# Antibody substitutions against a VOC domain-containing protein

The target is a VOC domain-containing protein from Actinomycetota.

Target sequence: MFRIRHLTFDCGDPGALADFWCAALGYRRTELGDQHVAEAIPPEGVQAPALLFIKVPEPKTAKNRLHVDLAVADRDAVVQRMLDLGATKVGEYDEWGTQWVTLRDLEGNEVCVAQDPRFSEG

Starting antibody Fv, numbered sequentially along each chain: VH: EVQLVESGGGLVQPDGSLRLSCAVSGYTYLKVFPLNWIRQAPGKGLEWVASVYYKGQTNYNPSVKGRITISRDDSKNTFYLQMNSLRAEDTAVYYCARNQLIDLVVVIAVWGQGTLVTVSS VL: DIQLTQSPSSLSASVGDRVTITCRASQSLSPSQIRYFNWYQQKPGKAPKLLIYAASSLQSGVPSRFSGSGSGTDFTLTISSLQPEDFATYYCQQYYLQRDTFGQGTKVEIK

A model of the two together, with the target as the first chain:
């Protein structure tokens, strides 16, 4: 038995990226943090991995070969909130029977946001 | 408590330039939230002027594009509005206003007291 | 761009009256856009203050006599029992494609 404990982001500014994801998803910062590391945990009652943000000197140079796919209760609301926080929009897609929007976070990491029908229908 | 203080307003001649500043302070200041400039001409309503986002993206009201530049200096927690080629219709109280996260909505919730710009010969 | 038209432009009312201010959007707002539809109060000589966000949600510290409702193109702000401190100008506001739009304002004067 195992669980994914963290989705870990290498980044230039851990505090800013943590604040972005907390505001975007409703995650909360933990006490772990300094200029080199930040951590965020999901809201109470939500079963999801924590997020860890680690300062590294290397910039992102290519498209991520692993990226986060978000299934959310209201896709357009989450997309708009991410844009308001400084994300950029890559595009809108309708493939494999799924519609989603791809954004880049503050570090240029690709993230996909799709409507989760289970939240809409209960 | 987040506080915003505008400065730099005053009397300026037509075609003149002026730089407004907005100093941000307080416990809940998060640099990832956007900052906005909104103006109000005497006896008139509110008009959005410009917004700046954390990564430096900017949006402008078309009425001011090309004459007005918004910018930010995160090292000083300060935002700027550079206004050039000023006209009489730019006479207004200029407010800086900052978004907050309320119930997962990024909404303008904190306003400064405003600074008056008067463009008069 | 979305334009917001408020009605009436001004009104006079007595303390205790129920007041309704309307704001009409030039095109129908989606549910996501409605989450960014807000109401602000501005008292003379003061900065605006957020009253209602997401069309109907009351901001912290705002008296319960204020309420908001609406969908599509038509939105309302209601003051259930007008108080002397409610003398102000009220603005609707909508965010769309990273641009803010304000209504022209409704001035409420107390007799």
């Amino acid at each position: 038995m195992f669980r994914i404990r963290h989705l870990t982001f290498d980044c230039g500014d851990p505090g800013a990226l943590a604040d972005f994801w907390c505001a975007a998803l409703g995650y909360r910062r933990t006490e772990l943090g300094d200029q080199h590391v930040a951590e965020a945990i999901p809201p109470e009652g939500v079963q999801a991995p924590a997020l860890l943000f680690i300062k590294v000197p290397e910039p992102k140079t290519a498209k991520n070969r692993l990226h986060v796919d978000l299934a959310v209760a209201d896709r357009d609301a989450v997309v708009q909130r991410m844009l308001d926080l400084g994300a950029t929009k890559v595009g809108e897609y309708d493939e494999w029977g799924t519609q989603w929007v791809t954004l880049r976070d503050l570090e240029g990491n690709e993230v996909c946001v799709a409507q989760d029908p289970r939240f809409s229908e209960g | 408590e987040v506080q915003l203080v505008e400065s730099g307003g005053g009397l300026v001649q037509p075609d003149g330039s002026l730089r407004l500043s907005c100093a941000v302070s307080g416990y809940t200041y998060l640099k990832v939230f956007p900052l906005n400039w909104i103006r109000q001409a005497p006896g008139k309503g509110l008009e959005w002027v410009a917004s700046v986002y954390y990564k430096g993206q900017t949006n402008y009201n078309p009425s001011v594009k090309g004459r007005i530049t918004i910018s930010r200096d995160d090292s000083k927690n300060t935002f700027y509005l550079q206004m050039n080629s000023l006209r009489a219709e730019d006479t207004a109280v200029y407010y800086c206003a900052r978004n907050q996260l309320i119930d997962l909505v990024v909404v303008i919730a904190v306003w400064g007291q405003g600074t008056l710009v008067t463009v008069s010969s | 761009d979305i334009q917001l038209t408020q009605s009436p432009s001004s009104l006079s009312a007595s303390v205790g009256d129920r007041v309704t201010i309307t704001c009409r959007a030039s095109q129908s707002l989606s549910p996501s856009q409605i989450r960014y539809f807000n109401w602000y109060q501005q008292k003379p000589g003061k900065a605006p203050k957020l009253l209602i966000y997401a069309a109907s949600s009351l901001q912290s510290g705002v008296p319960s006599r204020f309420s908001g409702s609406g969908s599509g193109t038509d939105f309302t702000l209601t003051i259930s029992s007008l108080q002397p401190e409610d003398f102000a100008t009220y603005y609707c506001q909508q965010y769309y494609l990273q641009r803010d739009t304000f209504g022209q304002g409704t001035k409420v004067e107390i007799k």

All structures and effects on binding here are a prediction model's plausible guesses, not measurements.

## 1. Heavy-chain K31->L and light-chain S32->N

The starting design is the first running best. Its heavy-chain K31, in CDR-H1, forms a salt bridge with target D13, and light-chain S32, in CDR-L1, touches target D76.

The predicted effect is strongly negative, and the model cannot place the antibody reliably. Losing the charge pair may contribute, but neither substitution is tested alone.

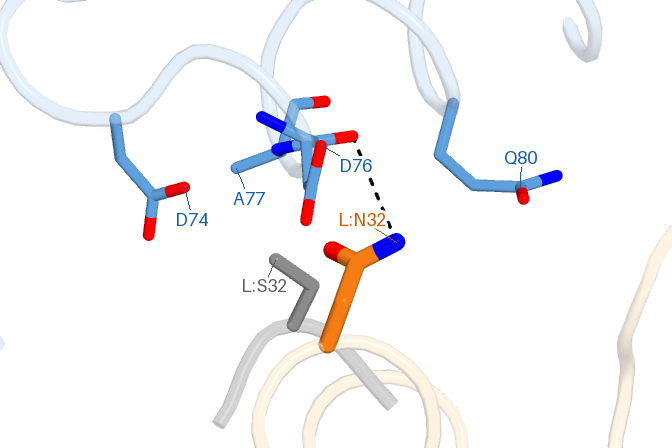
Light-chain S32->N near target D76 and Q80, with the old side chain gray, the new one orange and target residues blue. In every panel, a dashed line is a polar contact in that particular model; some don't hold up in repeat predictions, and the text doesn't count them.

## 2. Heavy-chain K55->F, L104->H and V106->W

Heavy-chain K55, in CDR-H2, hydrogen-bonds to the backbone of target L106. In CDR-H3, the L104 backbone hydrogen-bonds to target R81, and V106 rests against target R81, D84 and L85.

By the model, this candidate is far less likely to bind. No dependable complex emerges, perhaps because the new rings crowd the interface.

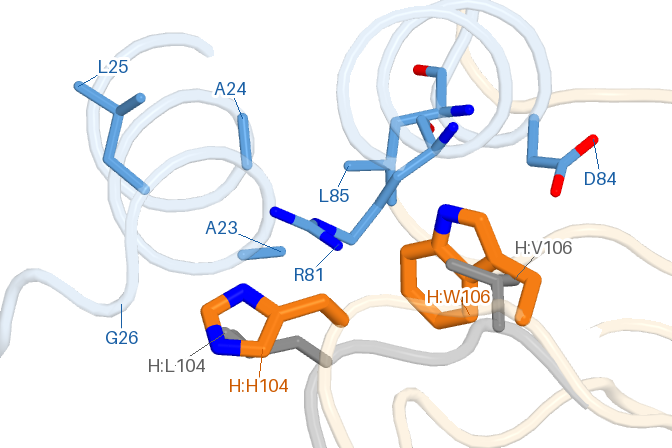
Heavy-chain L104->H and V106->W, overlaid on the earlier pose beside target R81, D84 and L85.

## 3. Heavy-chain V32->I and L104->F, light-chain Y36->R

Heavy-chain V32, in CDR-H1, touches target A16 and D19, while heavy-chain L104 meets target R81. Light-chain Y36, in CDR-L1, lies against target Q80.

The predicted effect is positive, and all three substitutions enter the running best.

Heavy-chain I32 now also reaches target F20 and L106, and heavy-chain F104 adds target G26. Light-chain R36 forms a salt bridge with target D84, and several contacts shift elsewhere. Fuller packing and complementary charge could both help, though their shares are unknown.

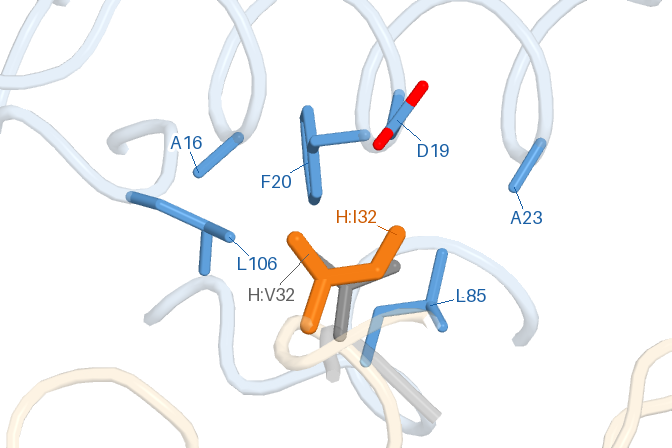
Heavy-chain V32->I among target A16, D19, F20 and L106.

## 4. Heavy-chain V106->T

Heavy-chain V106 sits against D84 and L85, at the end of a target helix.

This substitution makes binding less likely, by the model. Threonine keeps the same neighbours and roughly the same shape, so the probable cost is a polar hydroxyl replacing a methyl near the target's leucine.

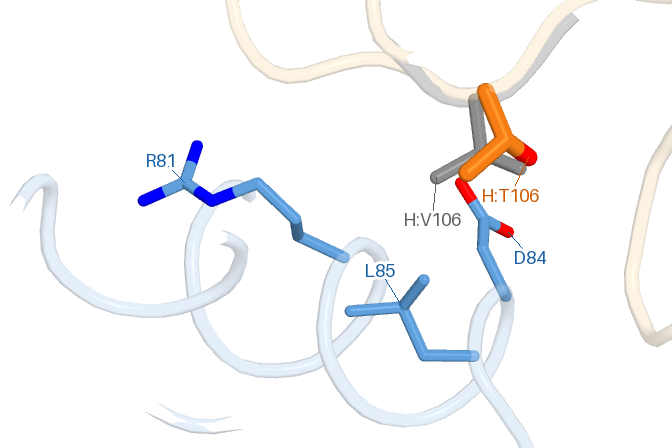
Heavy-chain V106->T beside target R81, D84 and L85.

## 5. Heavy-chain I32->L and L101->I, light-chain Y96->Q

Heavy-chain I32 covers the patch around target F20. Heavy-chain L101, in CDR-H3, touches target A23 and R81, and light-chain Y96, in CDR-L3, touches target Q80.

The result is a large negative predicted effect, with no trustworthy binding geometry. Exchanging leucine and isoleucine moves a branch point, which may spoil the fit, but losing the tyrosine ring could also matter.

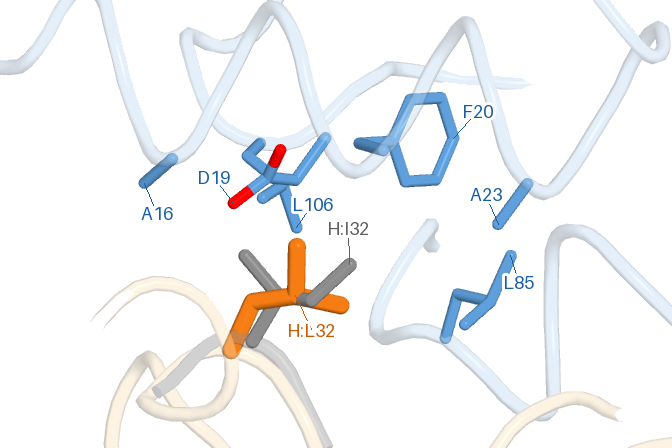
Heavy-chain I32->L near target A16, F20 and L106.

## 6. Heavy-chain F104->D and V106->Y, light-chain R36->S

Heavy-chain F104 contacts target G26 and R81, and heavy-chain V106 contacts target D84 and L85. Light-chain R36 pairs with target D84.

The model finds binding much less likely and leaves the antibody's position uncertain. Removing a ring and a salt bridge while enlarging the valine plausibly disrupts the fit along this helix.

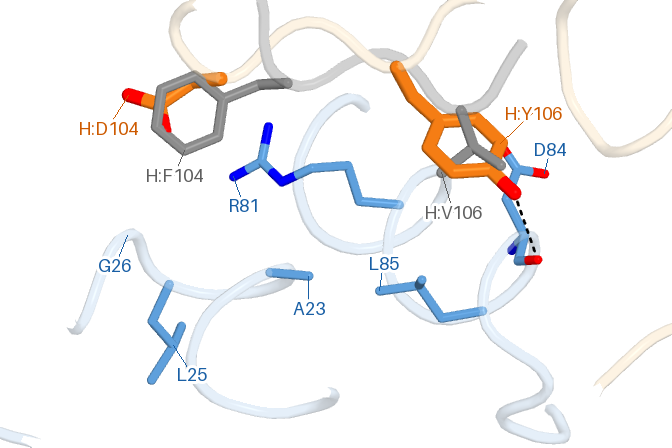
Heavy-chain V106->Y and F104->D with target G26, R81, D84 and L85.

## 7. Light-chain S32->E

Light-chain S32 only grazes target D76 and Q80.

Here the predicted effect is positive, so the glutamate joins the running best. It lies against target D76, A77 and Q80, although its charge approaches the similarly negative target D74. The added reach apparently outweighs any repulsion.

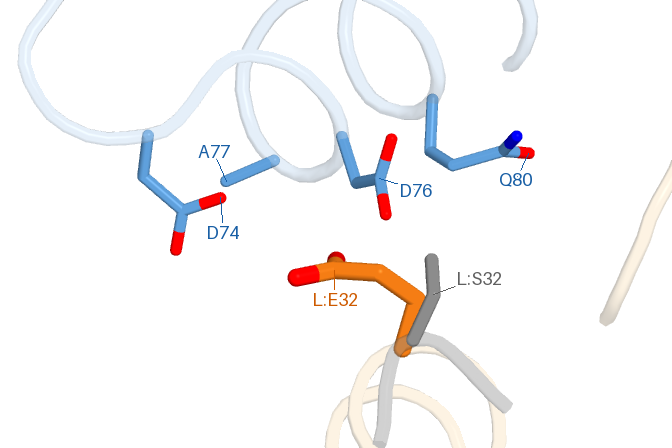
Light-chain S32->E beside target D74, D76, A77 and Q80.

## 8. Heavy-chain Y54->Q, light-chain Y95->D and Y96->V

Heavy-chain Y54, in CDR-H2, hydrogen-bonds to target D13 and touches target A16 and L106. Light-chain Y95 and Y96 meet target D84 and Q80, respectively.

Binding becomes far less likely, by the model, which offers no reliable arrangement. Lost aromatic surface is one possible cause, and an acid introduced near target D84 is another.

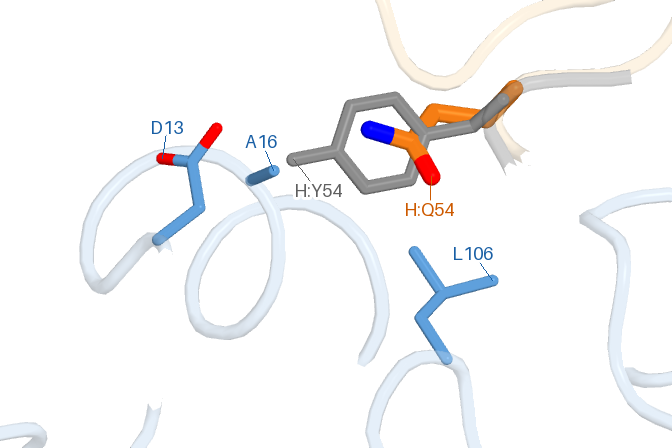
Heavy-chain Y54->Q with target D13, A16 and L106.

## 9. Heavy-chain I32->G

Heavy-chain I32 nestles among target A16, D19, F20 and L106.

This single substitution has a strongly negative predicted effect. Glycine only skims the patch, and neighbouring contacts rearrange: heavy-chain Y54 trades its hydrogen bond to target D13 for one to target E107. The isoleucine side chain therefore seems to anchor this region.

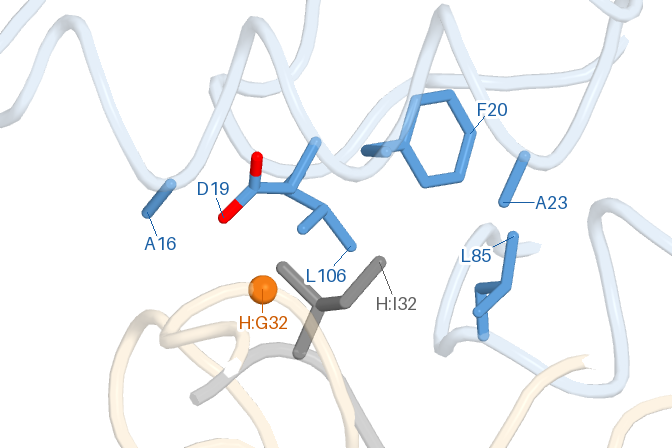
Heavy-chain I32->G among target A16, D19, F20 and L106.

## 10. Heavy-chain Y53->K and F104->E, light-chain E32->Y

Heavy-chain Y53, in CDR-H2, covers target G86, and heavy-chain F104 meets target G26 and R81. Light-chain E32 spans target D76, A77 and Q80.

The candidate is much less likely to bind, according to the model.

Heavy-chain K53 gains a hydrogen bond to the backbone of target L83, but heavy-chain E104 keeps only its backbone bond to target R81. Light-chain Y32 touches just target D76. The new bond probably cannot repay the packing lost here and elsewhere.

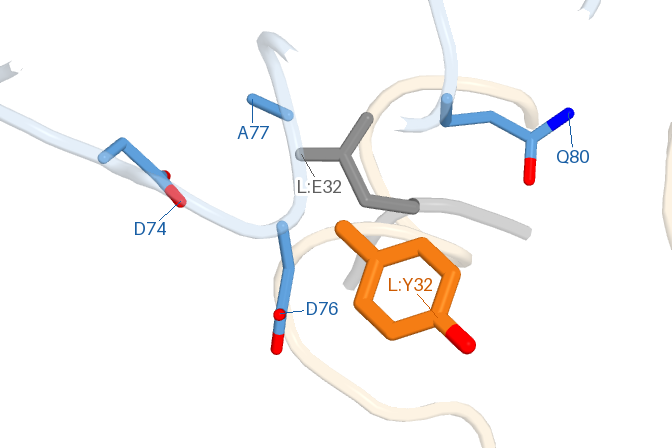
Light-chain E32->Y near target D74, D76, A77 and Q80.

## 11. Heavy-chain L30->F and F33->W

In CDR-H1, L30 hardly reaches target D19, while F33 leans on target L85.

Together, the substitutions have a negative predicted effect. Heavy-chain F30 now rests on target D19, and heavy-chain W33 retains target L85, so the contacts do not explain the decline.

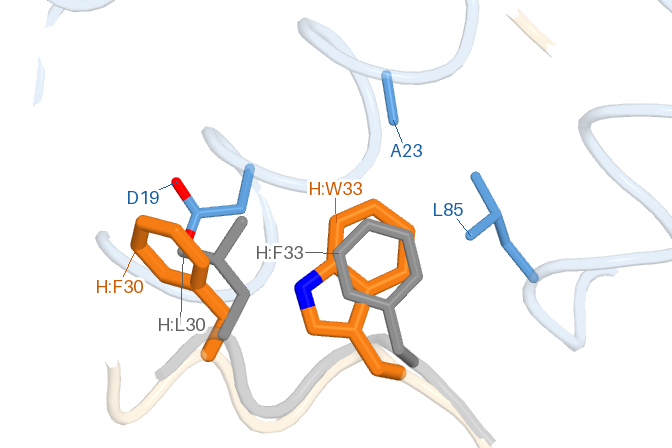
Heavy-chain F33->W and L30->F with target D19, A23 and L85.

## 12. Heavy-chain I32->L and Y54->K, light-chain Y96->E

Heavy-chain I32 occupies the target F20 patch, heavy-chain Y54 hydrogen-bonds to target D13, and light-chain Y96 touches target Q80.

The predicted effect is sharply negative, and the model settles on no credible complex. Lysine could in principle pair with target D13, but flexible charged side chains may replace rings poorly. The leucine is also a suspect.

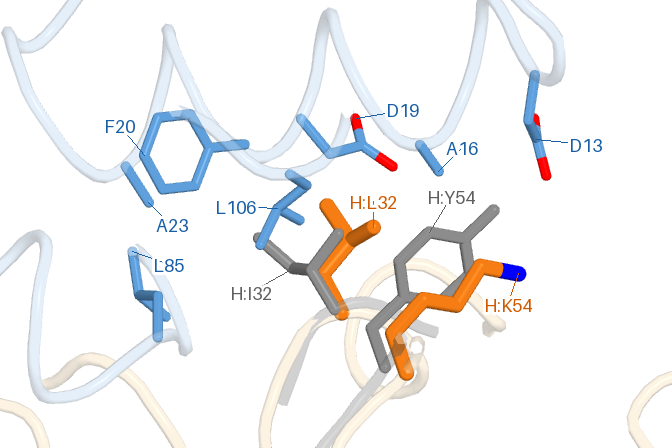
Heavy-chain I32->L and Y54->K, overlaid on the earlier pose near target D13, F20 and L106.

## 13. Heavy-chain L30->S and K55->N

Heavy-chain L30 brushes target D19, and heavy-chain K55 lies along target L106.

By the model, this candidate is more likely to bind, and it becomes the running best.

Heavy-chain S30 hydrogen-bonds to target D19. Heavy-chain N55 bonds to the backbone of target G86 while still touching target L106, and heavy-chain I32 gains target L85. Short polar side chains seem to suit these sites, although neither can be credited alone.

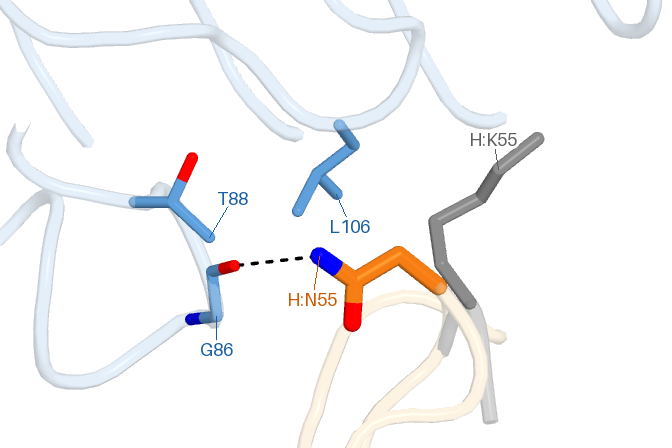
Heavy-chain K55->N beside target G86, T88 and L106.

## 14. Heavy-chain F33->I and Q57->R

Heavy-chain F33 contacts target L85, and Q57, in CDR-H2, hydrogen-bonds to the backbone of target G86.

The pair's predicted effect is negative. Heavy-chain I33 scarcely reaches target L85, heavy-chain R57 exchanges the hydrogen bond for contact with target T88, and heavy-chain Y54 leaves target L106. Any of these losses could contribute.

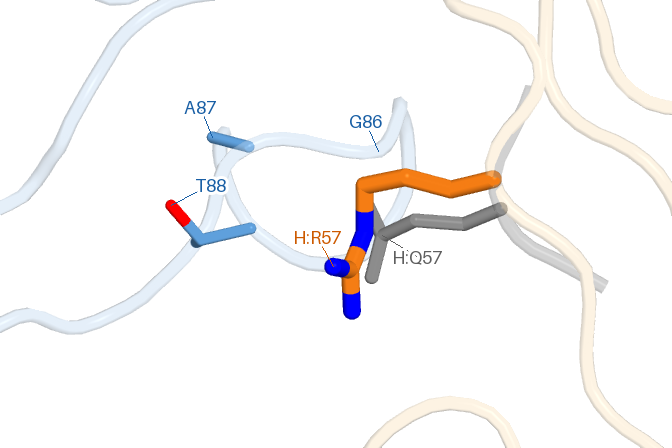
Heavy-chain Q57->R near target G86, A87 and T88.

## 15. Heavy-chain S30->N and L101->Y

Heavy-chain S30 hydrogen-bonds to target D19, and heavy-chain L101 touches target A23.

The model judges binding less likely. Heavy-chain N30 preserves the bond, while heavy-chain Y101 bonds to the backbone of target A23 and reaches target R81. However, heavy-chain F104 loses target G26, so the larger ring may gain its contacts at a neighbour's expense.

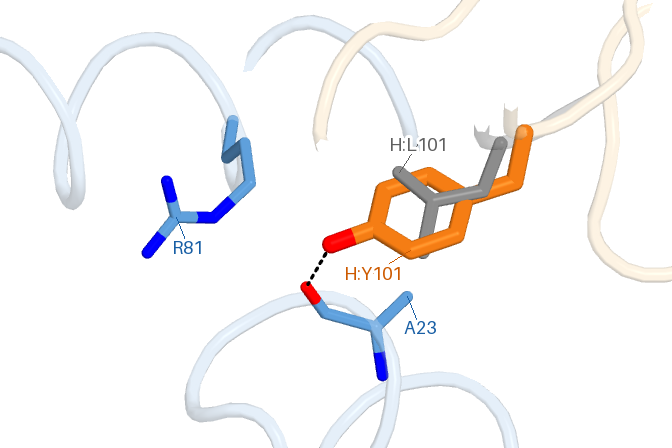
Heavy-chain L101->Y with target A23 and R81.

## 16. Heavy-chain I32->L and Y53->F

Heavy-chain I32 touches target A16, D19, F20, L85 and L106. Heavy-chain Y53 covers target L85 and G86.

A large negative predicted effect follows. Heavy-chain F53 keeps its partners, whereas heavy-chain L32 loses target A16 and L106. Every candidate with this leucine fares much worse, suggesting that branching matters. It is never tested alone, however, and the missing hydroxyl may count too.

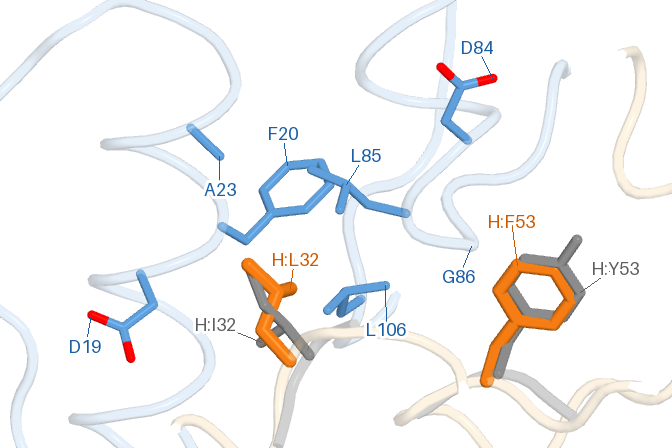
Heavy-chain I32->L and Y53->F among target F20, L85, G86 and L106.

## The final design and what the predictions favor

Candidate 13 is the overall best, far more likely to bind than the start, by the model, with a confidently predicted interface. It carries heavy-chain L30->S, V32->I, K55->N and L104->F, plus light-chain S32->E and Y36->R.

Final sequence: VH: EVQLVESGGGLVQPDGSLRLSCAVSGYTYSKIFPLNWIRQAPGKGLEWVASVYYNGQTNYNPSVKGRITISRDDSKNTFYLQMNSLRAEDTAVYYCARNQLIDFVVVIAVWGQGTLVTVSS VL: DIQLTQSPSSLSASVGDRVTITCRASQSLSPEQIRRFNWYQQKPGKAPKLLIYAASSLQSGVPSRFSGSGSGTDFTLTISSLQPEDFATYYCQQYYLQRDTFGQGTKVEIK

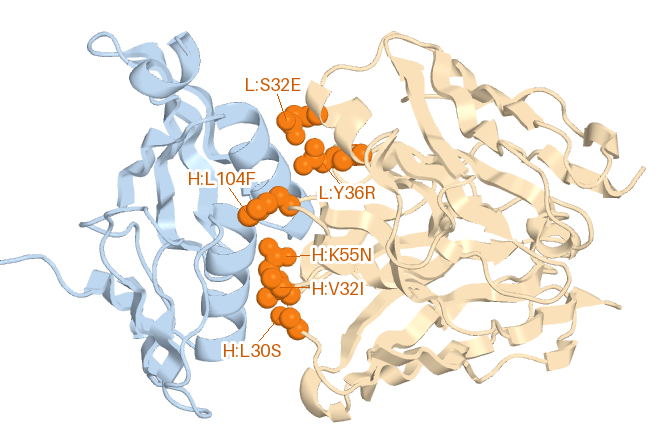
The final complex, with the target pale blue, the antibody pale orange and side chains that differ from the start as orange spheres.

The predictions favor a closely fitted nonpolar centre, with heavy-chain I32 on the patch around target F20 and heavy-chain V106 beside target L85. They also prefer glutamate to serine at light-chain 32, despite nearby target acids. Single substitutions support these three choices.

Evidence for the rest comes from combined substitutions. It favors keeping heavy-chain L101 and the rings of heavy-chain F33, Y53, Y54 and F104 and light-chain Y95 and Y96. Around them, the model prefers polar partners: heavy-chain S30 for target D19, heavy-chain N55 and Q57 for the target G86 backbone, and positively charged light-chain R36 for target D84.

The predictions discourage removing the side chain at heavy-chain 32 or making heavy-chain 106 polar. Less directly, they also argue against leucine at heavy-chain 32, extra bulk at heavy-chain 33, 101 or 106, and charged replacements for the final design's contacting rings.